# Designing a minibinder for Activator of Hsp90 ATPase homolog 1-like protein

Target sequence: MEIPNITRHLQVPVPPDQAYTKFVYEINEWWPKAYTWSGEKLLNFRIHPAVNGLCTETGPNEFRCDWGRVIYITEGESIAFLWQIGPDRTPEPDPDKASEVFLHFFKESDQKTRIDFGHRHFARHGQKGGWYREAMNNPEGWDFILDKFIQYCSA

Starting binder: MEELLKEYALDALSNGKKVVIVGVQELFEDDDGLTVFKIEYLVEDLPDKDEVYQFPLKVDSENKVKFF

Co-folded model of the target and the binder:
Amino acid sequence: MEIPNITRHLQVPVPPDQAYTKFVYEINEWWPKAYTWSGEKLLNFRIHPAVNGLCTETGPNEFRCDWGRVIYITEGESIAFLWQIGPDRTPEPDPDKASEVFLHFFKESDQKTRIDFGHRHFARHGQKGGWYREAMNNPEGWDFILDKFIQYCSA
Amino acid sequence: MEELLKEYALDALSNGKKVVIVGVQELFEDDDGLTVFKIEYLVEDLPDKDEVYQFPLKVDSENKVKFF
């Protein structure tokens, strides 16, 4: 059985270059701390904005885990990265076992951006891939995270 | 404690890969009183075979491993 992608369509009240900047360069400002390994002790949460750039969390005592890797990027317009977090909420350094997250930013008006969000290839996470997709598709998954991003853009 | 964490990490991480544990370090105590550790490890047969990866674990006051 094919595991369906997750897709979402967002609108945010900023121009596309600002929406892109806020998602990619300012992710540390809006990503929910409860959705990190370091929690309230989080020191930094970062996407390195270049092909092969690491998506990384840092915490106390030199803790560092990579949660993804950029696989393509067009500045101001689109980004895709491997999702290197397994079904048990643990880091997955093997890129062959990673799913993929992608975003495309489109101008809706001078002060409004439409964003197409997707998460695909859940089968790469193994036999729990379908369960993992359902968990991320629930209100406490991507909807919760992306709502924090929308709130950040609207502040 | 360290030996318990190493055994847990080997079991969790060896799913289809050869893993070598190279370190264990306490990181912090979370707001629920659980202690967070990192496990440092190598994965044989990955393209970056020299990369030391980190795997976080939570342990409660009874030394039981908890998931995030």
């Amino acid at each position: 059985m094919e595991i369906p992608n997750i897709t979402r369509h967002l609108q945010v009240p900023v121009p596309p270059d600002q929406a892109y900047t806020k998602f990619v360069y300012e992710i540390n400002e809006w990503w929910p701390k409860a959705y990190t390994w370091s929690g309230e002790k989080l020191l930094n949460f970062r996407i390195h904005p270049a092909v092969n750039g690491l998506c990384t969390e840092t915490g106390p005592n030199e803790f560092r885990c990579d949660w993804g890797r950029v696989i393509y990027i067009t500045e101001g317009e689109s980004i895709a990265f491997l999702w290197q977090i397994g079904p048990d909420r643990t880091p997955e350094p093997d890129p062959d076992k990673a799913s993929e997250v992608f975003l495309h930013f489109f101008k809706e008006s001078d002060q409004k951006t439409r964003i197409d969000f997707g998460h695909r290839h859940f089968a790469r996470h193994g036999q729990k891939g379908g369960w993992y997709r359902e968990a991320m598709n629930n209100p406490e998954g991507w909807d919760f995270i992306l709502d924090k991003f929308i709130q950040y853009c609207s502040a | 404690m360290e030996e318990l964490l190493k055994e847990y990490a080997l079991d969790a991480l060896s799913n289809g890969k050869k893993v070598v544990i190279v370190g264990v370090q306490e990181l912090f105590e979370d707001d629920d009183g659980l202690t967070v550790f990192k496990i440092e490890y190598l994965v044989e047969d990955l393209p970056d075979k020299d990369e030391v990866y980190q795997f976080p674990l939570k342990v409660d006051s009874e030394n039981k491993v908890k998931f995030f």

The structures and binding effects described here are computed predictions, and none is an experimental finding.

## The binder's strands and nearby loops

Are tyrosine in place of the binder's Phe28, glutamine in place of Lys38 and arginine in place of Gln54 predicted to strengthen or weaken binding? To weaken it greatly, and the variant has no reliable pose. In the parent, the best design so far, Phe28 rests against the target's Ser38, Lys41 and Pro60, while Lys38 and Gln54 hydrogen-bond to the target's backbone at Asn61, Glu62 and Arg64. Disturbing any of these could be responsible.

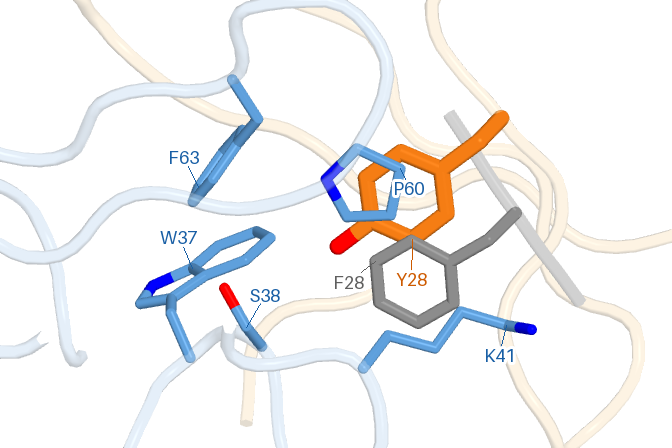
Tyrosine in place of Phe28 near the target's Ser38, Lys41 and Pro60, with the old side chain gray, the new one orange and target residues blue. These views use one predicted model apiece and draw its polar contacts as dashes; the text goes by what most predictions agree on, which may be fewer bonds.

What do aspartate in place of Gln25, glutamine in place of Phe55 and leucine in place of Phe67 do to predicted affinity? They lower it sharply, leaving the pose uncertain. Gln25 and Phe67 only graze the target, so suspicion falls on losing Phe55, whose ring lies against the target's Thr90 and Pro91.

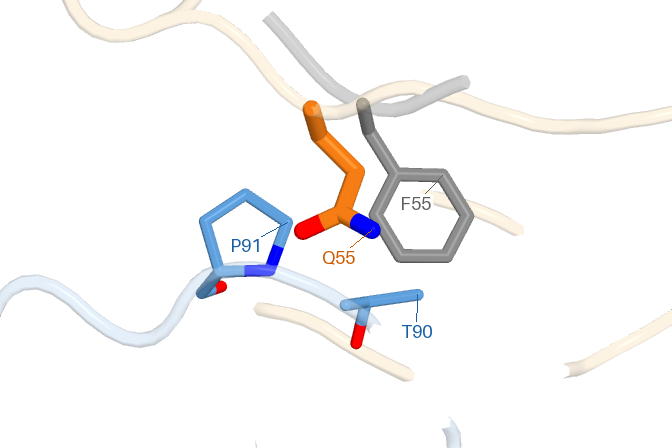
Glutamine in place of Phe55, with the target's Thr90 and Pro91.

What affinity change is expected from leucine in place of Glu26, aspartate in place of Glu29 and tryptophan in place of Phe55? A large decrease. Positions 26 and 29 stay peripheral, and tryptophan still meets the target's Thr90 and Pro91. New contacts form nearby, but the binder's Asn15 loses its hydrogen bond to Lys97 and its Glu51 loses a salt bridge to Arg64. The larger ring may shift how the binder sits.

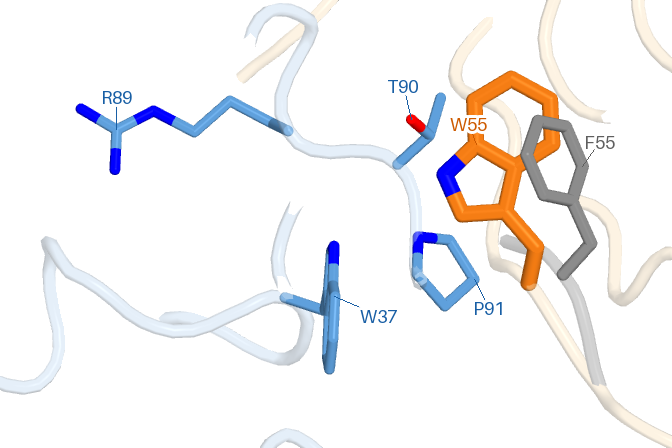
Tryptophan in place of Phe55, with the target's Trp37, Arg89, Thr90 and Pro91.

With leucine in place of Phe55 and tyrosine in place of Phe68, how well does the binder bind? Probably far less well, and no dependable pose emerges. Leucine is nonpolar but offers the target's Pro91 no flat ring, and tyrosine adds a hydroxyl to the ring that lay against the target's Trp37. Either could be costly.

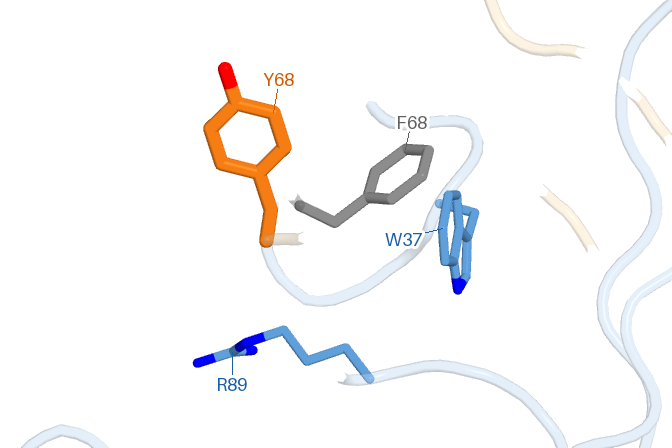
Tyrosine in place of Phe68, with the target's Trp37 and Arg89.

True or false: histidine in place of Asp31, asparagine in place of Leu46 and aspartate in place of Glu51 would outperform the parent? False; the variant is predicted to fall far short, with its placement unresolved. Asp31 is marginal, but Leu46 covers the target's Pro93 and Asp94, and Glu51 pairs with its Arg64. Asparagine may be too polar, or aspartate too short.

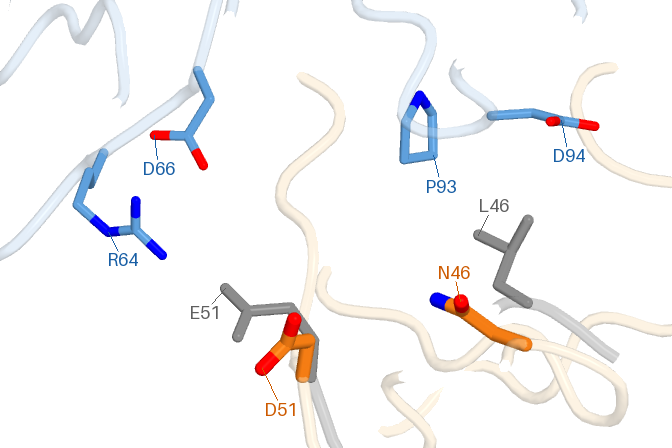
Asparagine in place of Leu46 and aspartate in place of Glu51, laid onto the parent's pose by the target's Arg64, Asp66, Pro93 and Asp94.

Good or bad for predicted binding: phenylalanine in place of Lys38, methionine in place of Pro56 and tyrosine in place of Phe68? Very bad, with no trustworthy pose. Phenylalanine cannot make lysine's hydrogen bond to the target's Asn61. Compact Pro56 nestles among the target's Trp37, Phe63, Cys65 and Pro91, where a long methionine may not fit.

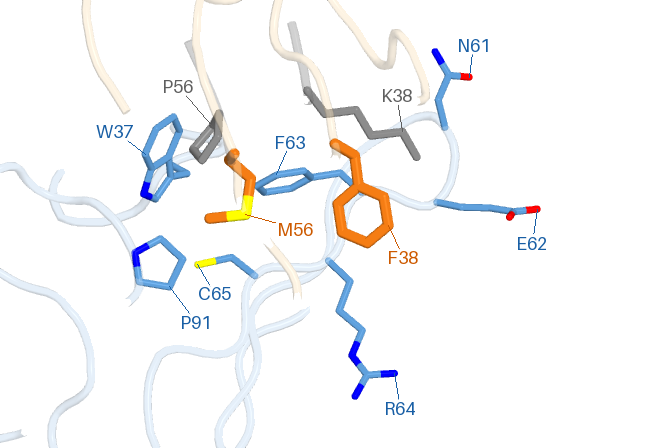
Methionine in place of Pro56 and phenylalanine in place of Lys38, with the target's Trp37, Asn61, Phe63 and Pro91.

Should glutamate in place of Phe28, tryptophan in place of Tyr41 and tyrosine in place of Phe68 strengthen or weaken binding? The prediction is much weaker binding, again without a settled pose. Glutamate puts a charge where a ring met the target's Pro60, and tryptophan adds bulk beside its Pro93. Tyr68 recurs in these losses, but always in company.

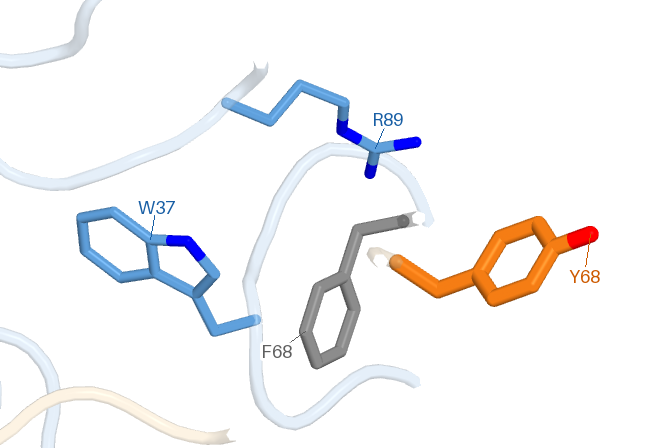
Tyrosine in place of Phe68, beside the target's Trp37 and Arg89.

## Around the target's Asp94, Arg64 and Pro60

What do aspartate in place of Lys17, aspartate in place of Glu29 and tyrosine in place of Glu51 do to predicted affinity? They leave it about unchanged, and the parent stays. Asp17 gives up the salt bridge to the target's Asp94. Tyr51 trades its predecessor's salt bridge for hydrogen bonds to the target's Arg64 and Asp66, and leans on Arg64. Gains and losses may cancel; Asp29 remains peripheral.

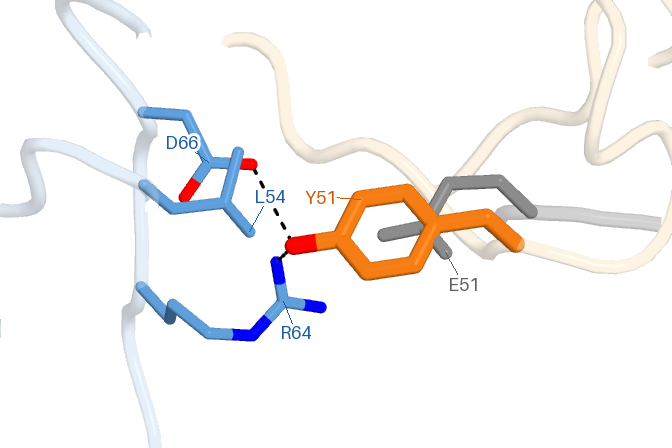
Tyrosine in place of Glu51, with the target's Leu54, Arg64 and Asp66.

What affinity change is expected from arginine in place of Lys17, tyrosine in place of Glu51 and proline in place of Phe67? An increase, and this variant becomes the parent. Tyr51 makes the same contacts as in the last round, but now position 17 keeps its salt bridge to the target's Asp94. The binder's Lys38 and Val52 gain hydrogen bonds to the target's Glu62 and Arg64, while Pro67 makes no lasting contact. Keeping the positive charge plausibly lets tyrosine pay off, though neither substitution is isolated.

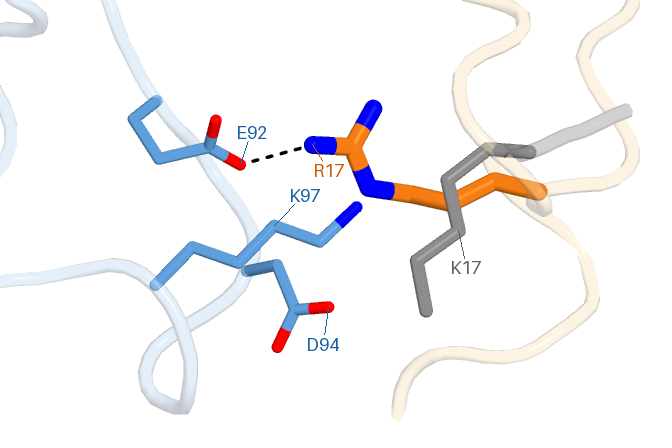
Arginine in place of Lys17, with the target's Glu92, Asp94 and Lys97.

With arginine in place of Glu26, isoleucine in place of Phe28 and valine in place of Phe68, how well does the binder bind? Probably less well than the parent. Ile28 keeps the target's Pro60 but misses Ser38 and Lys41. Val68 leaves the target's Trp37, forming a backbone hydrogen bond to Arg89 instead, and Arg26 makes no steady contact. The smaller side chains seem to cover too little surface.

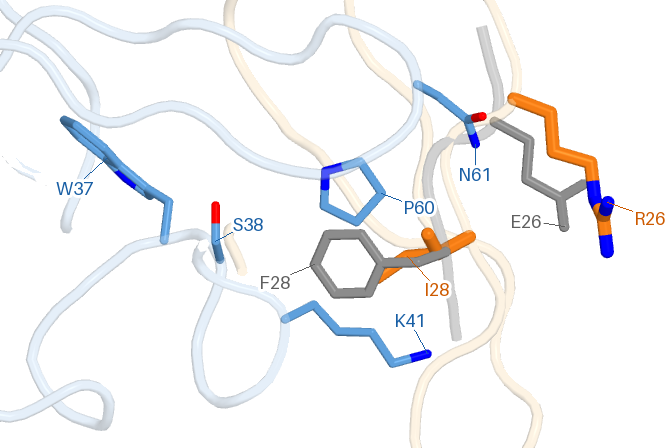
Isoleucine in place of Phe28 and arginine in place of Glu26, with the target's Ser38, Lys41, Pro60 and Asn61.

## Along the target's loop from Asp88 to Lys97

True or false: lysine in place of Ala12, lysine in place of Ser61 and glycine in place of Asn63 would outperform the parent? True, according to the prediction, and all three carry forward. Lys12 reaches from the binder's helix to form a salt bridge with the target's Asp88, where alanine made no steady contact. That is the likeliest explanation, although the other two, which stay off the interface, could affect the fold.

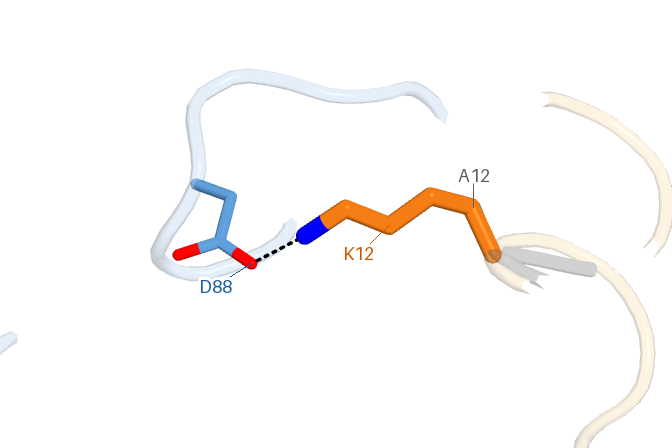
Lysine in place of Ala12, with the target's Asp88.

Good or bad for predicted binding: methionine in place of Leu46, phenylalanine in place of Tyr53 and lysine in place of Phe68? Very bad. Met46 and Phe53 both keep the target's Pro93, but Met46 loses Asp94. Lys68 touches the target's Trp37 and Arg89 and hydrogen-bonds to the Thr36 backbone. The contacts hardly explain so large a drop, though lysine may be a poor stand-in for a ring.

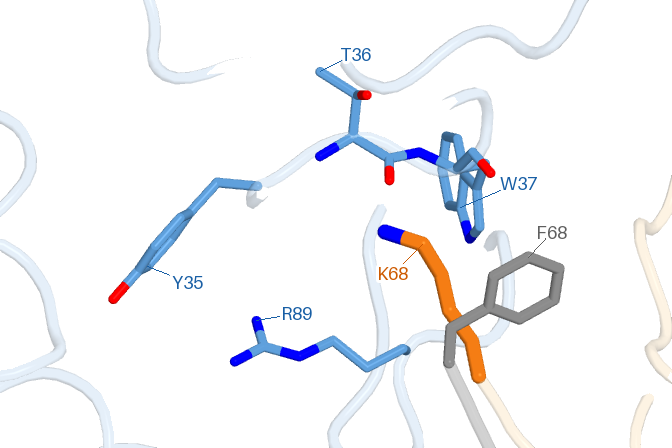
Lysine in place of Phe68, with the target's Thr36, Trp37 and Arg89.

Are histidine in place of Arg17 and arginine in place of Leu46 predicted to strengthen or weaken binding? To weaken it. Arg17 by now forms salt bridges with the target's Asp94 and Asp96; histidine, mostly neutral, touches and hydrogen-bonds to Asp94 alone. Arg46 pairs with Asp94 but abandons the target's Pro93, as does the binder's Tyr41. The new salt bridge apparently fails to repay these losses.

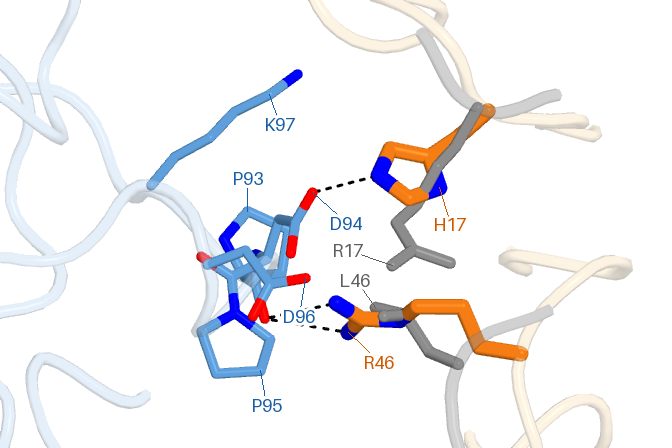
Arginine in place of Leu46 and histidine in place of Arg17, with the target's Pro93, Asp94 and Asp96.

What do threonine in place of Leu27, tyrosine in place of Leu46 and tryptophan in place of Phe55 do to predicted affinity? They lower it steeply. Thr27 keeps the target's Phe63 but loses the backbone hydrogen bond to Asn61, and Tyr46 only brushes Pro93 and Asp94. Trp55 retains the target's Thr90 and Pro91, yet the binder's Lys12 and Arg17 lose their salt bridges to Asp88 and Asp96. Extra bulk may again be displacing the binder.

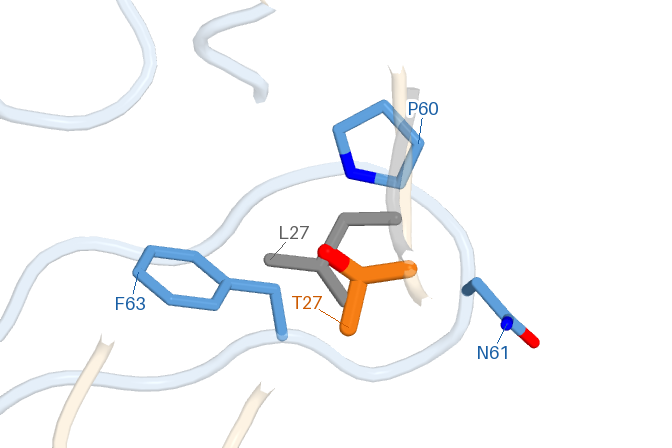
Threonine in place of Leu27, with the target's Pro60, Asn61 and Phe63.

What affinity change is expected from arginine in place of Tyr53 and isoleucine in place of Leu57? An increase, making this the new parent. Arg53 lies against the target's Pro93 as tyrosine did, despite the like charge of Arg69 nearby, and Ile57 stays off the interface. The binder's Leu13 gains Pro93, its Leu46 moves from Pro93 to Pro95, and its Lys38 loses Glu62 and Phe63. These mixed changes leave the gain largely unexplained.

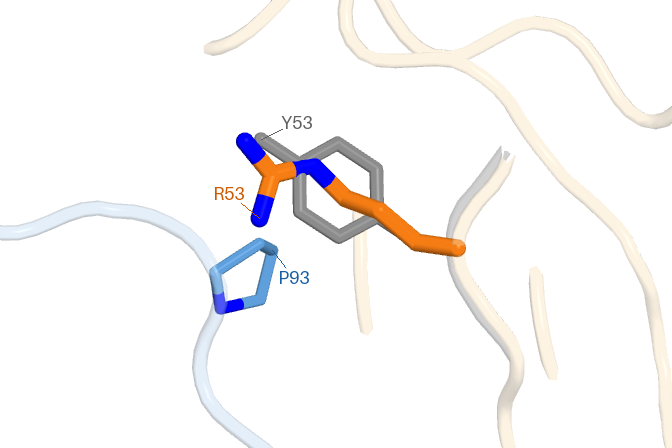
Arginine in place of Tyr53, with the target's Pro93.

With phenylalanine in place of Leu13, tyrosine in place of Phe55 and valine in place of Phe68, how well does the binder bind? Probably far less well. Tyr55 adds a hydrogen bond to the target's Thr90, and Val68 touches its Trp37 and Arg89. However, Phe13 and the binder's Val43 both lose the target's Pro93, and Leu46 slips back there from Pro95. A poorer fit along this loop may outweigh the added bond.

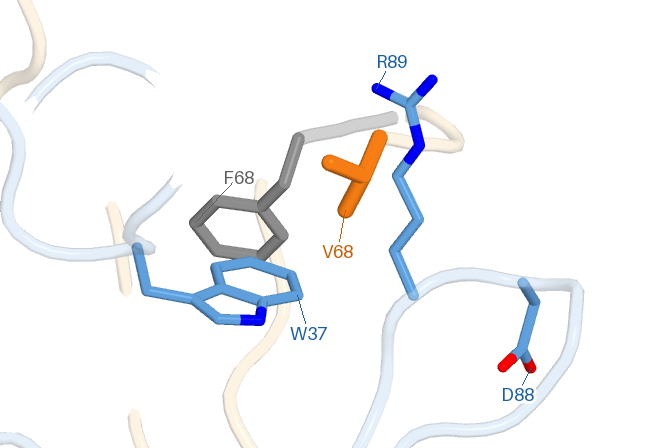
Valine in place of Phe68, with the target's Trp37, Asp88 and Arg89.

## The whole interface

The best design carries Lys12, Arg17, Tyr51, Arg53, Ile57, Lys61, Gly63 and Pro67. It has a confidently modelled interface and is predicted to bind far better than the start.

Final binder: MEELLKEYALDKLSNGRKVVIVGVQELFEDDDGLTVFKIEYLVEDLPDKDYVRQFPIKVDKEGKVKPF

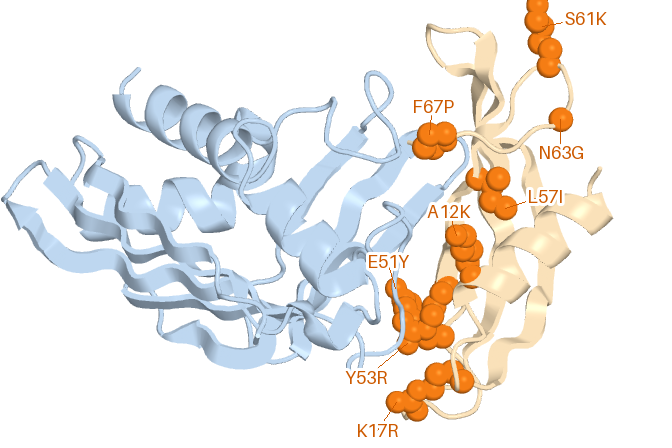
The final complex, with the target pale blue, the binder pale orange and side chains that differ from the start as orange spheres.

So what does this target want? The predictions favor nonpolar cover for its prolines and aromatic residues: the binder's Phe28 on Pro60, Phe55 on Pro91, Phe68 on Trp37, and compact Pro56 among Trp37, Phe63 and Pro91. The binder's Leu13, Tyr41, Val43 and Arg53 surround the target's Pro93, with Leu46 on Pro95.

They also favor long, positive side chains at binder positions 12 and 17, facing the target's Asp88, Asp94 and Asp96. The binder's Leu27, Lys38, Val52 and Gln54 supply hydrogen bonds along the target's Asn61 to Arg64, and Tyr51 engages both Arg64 and Asp66.

Avoid removing the positive charge at binder position 17 or replacing Phe28, Leu46, Phe55 or Phe68, even with close relatives. Every variant altering one of those four is predicted to bind less well, although each carries other substitutions too, so the blame on any single position remains an inference.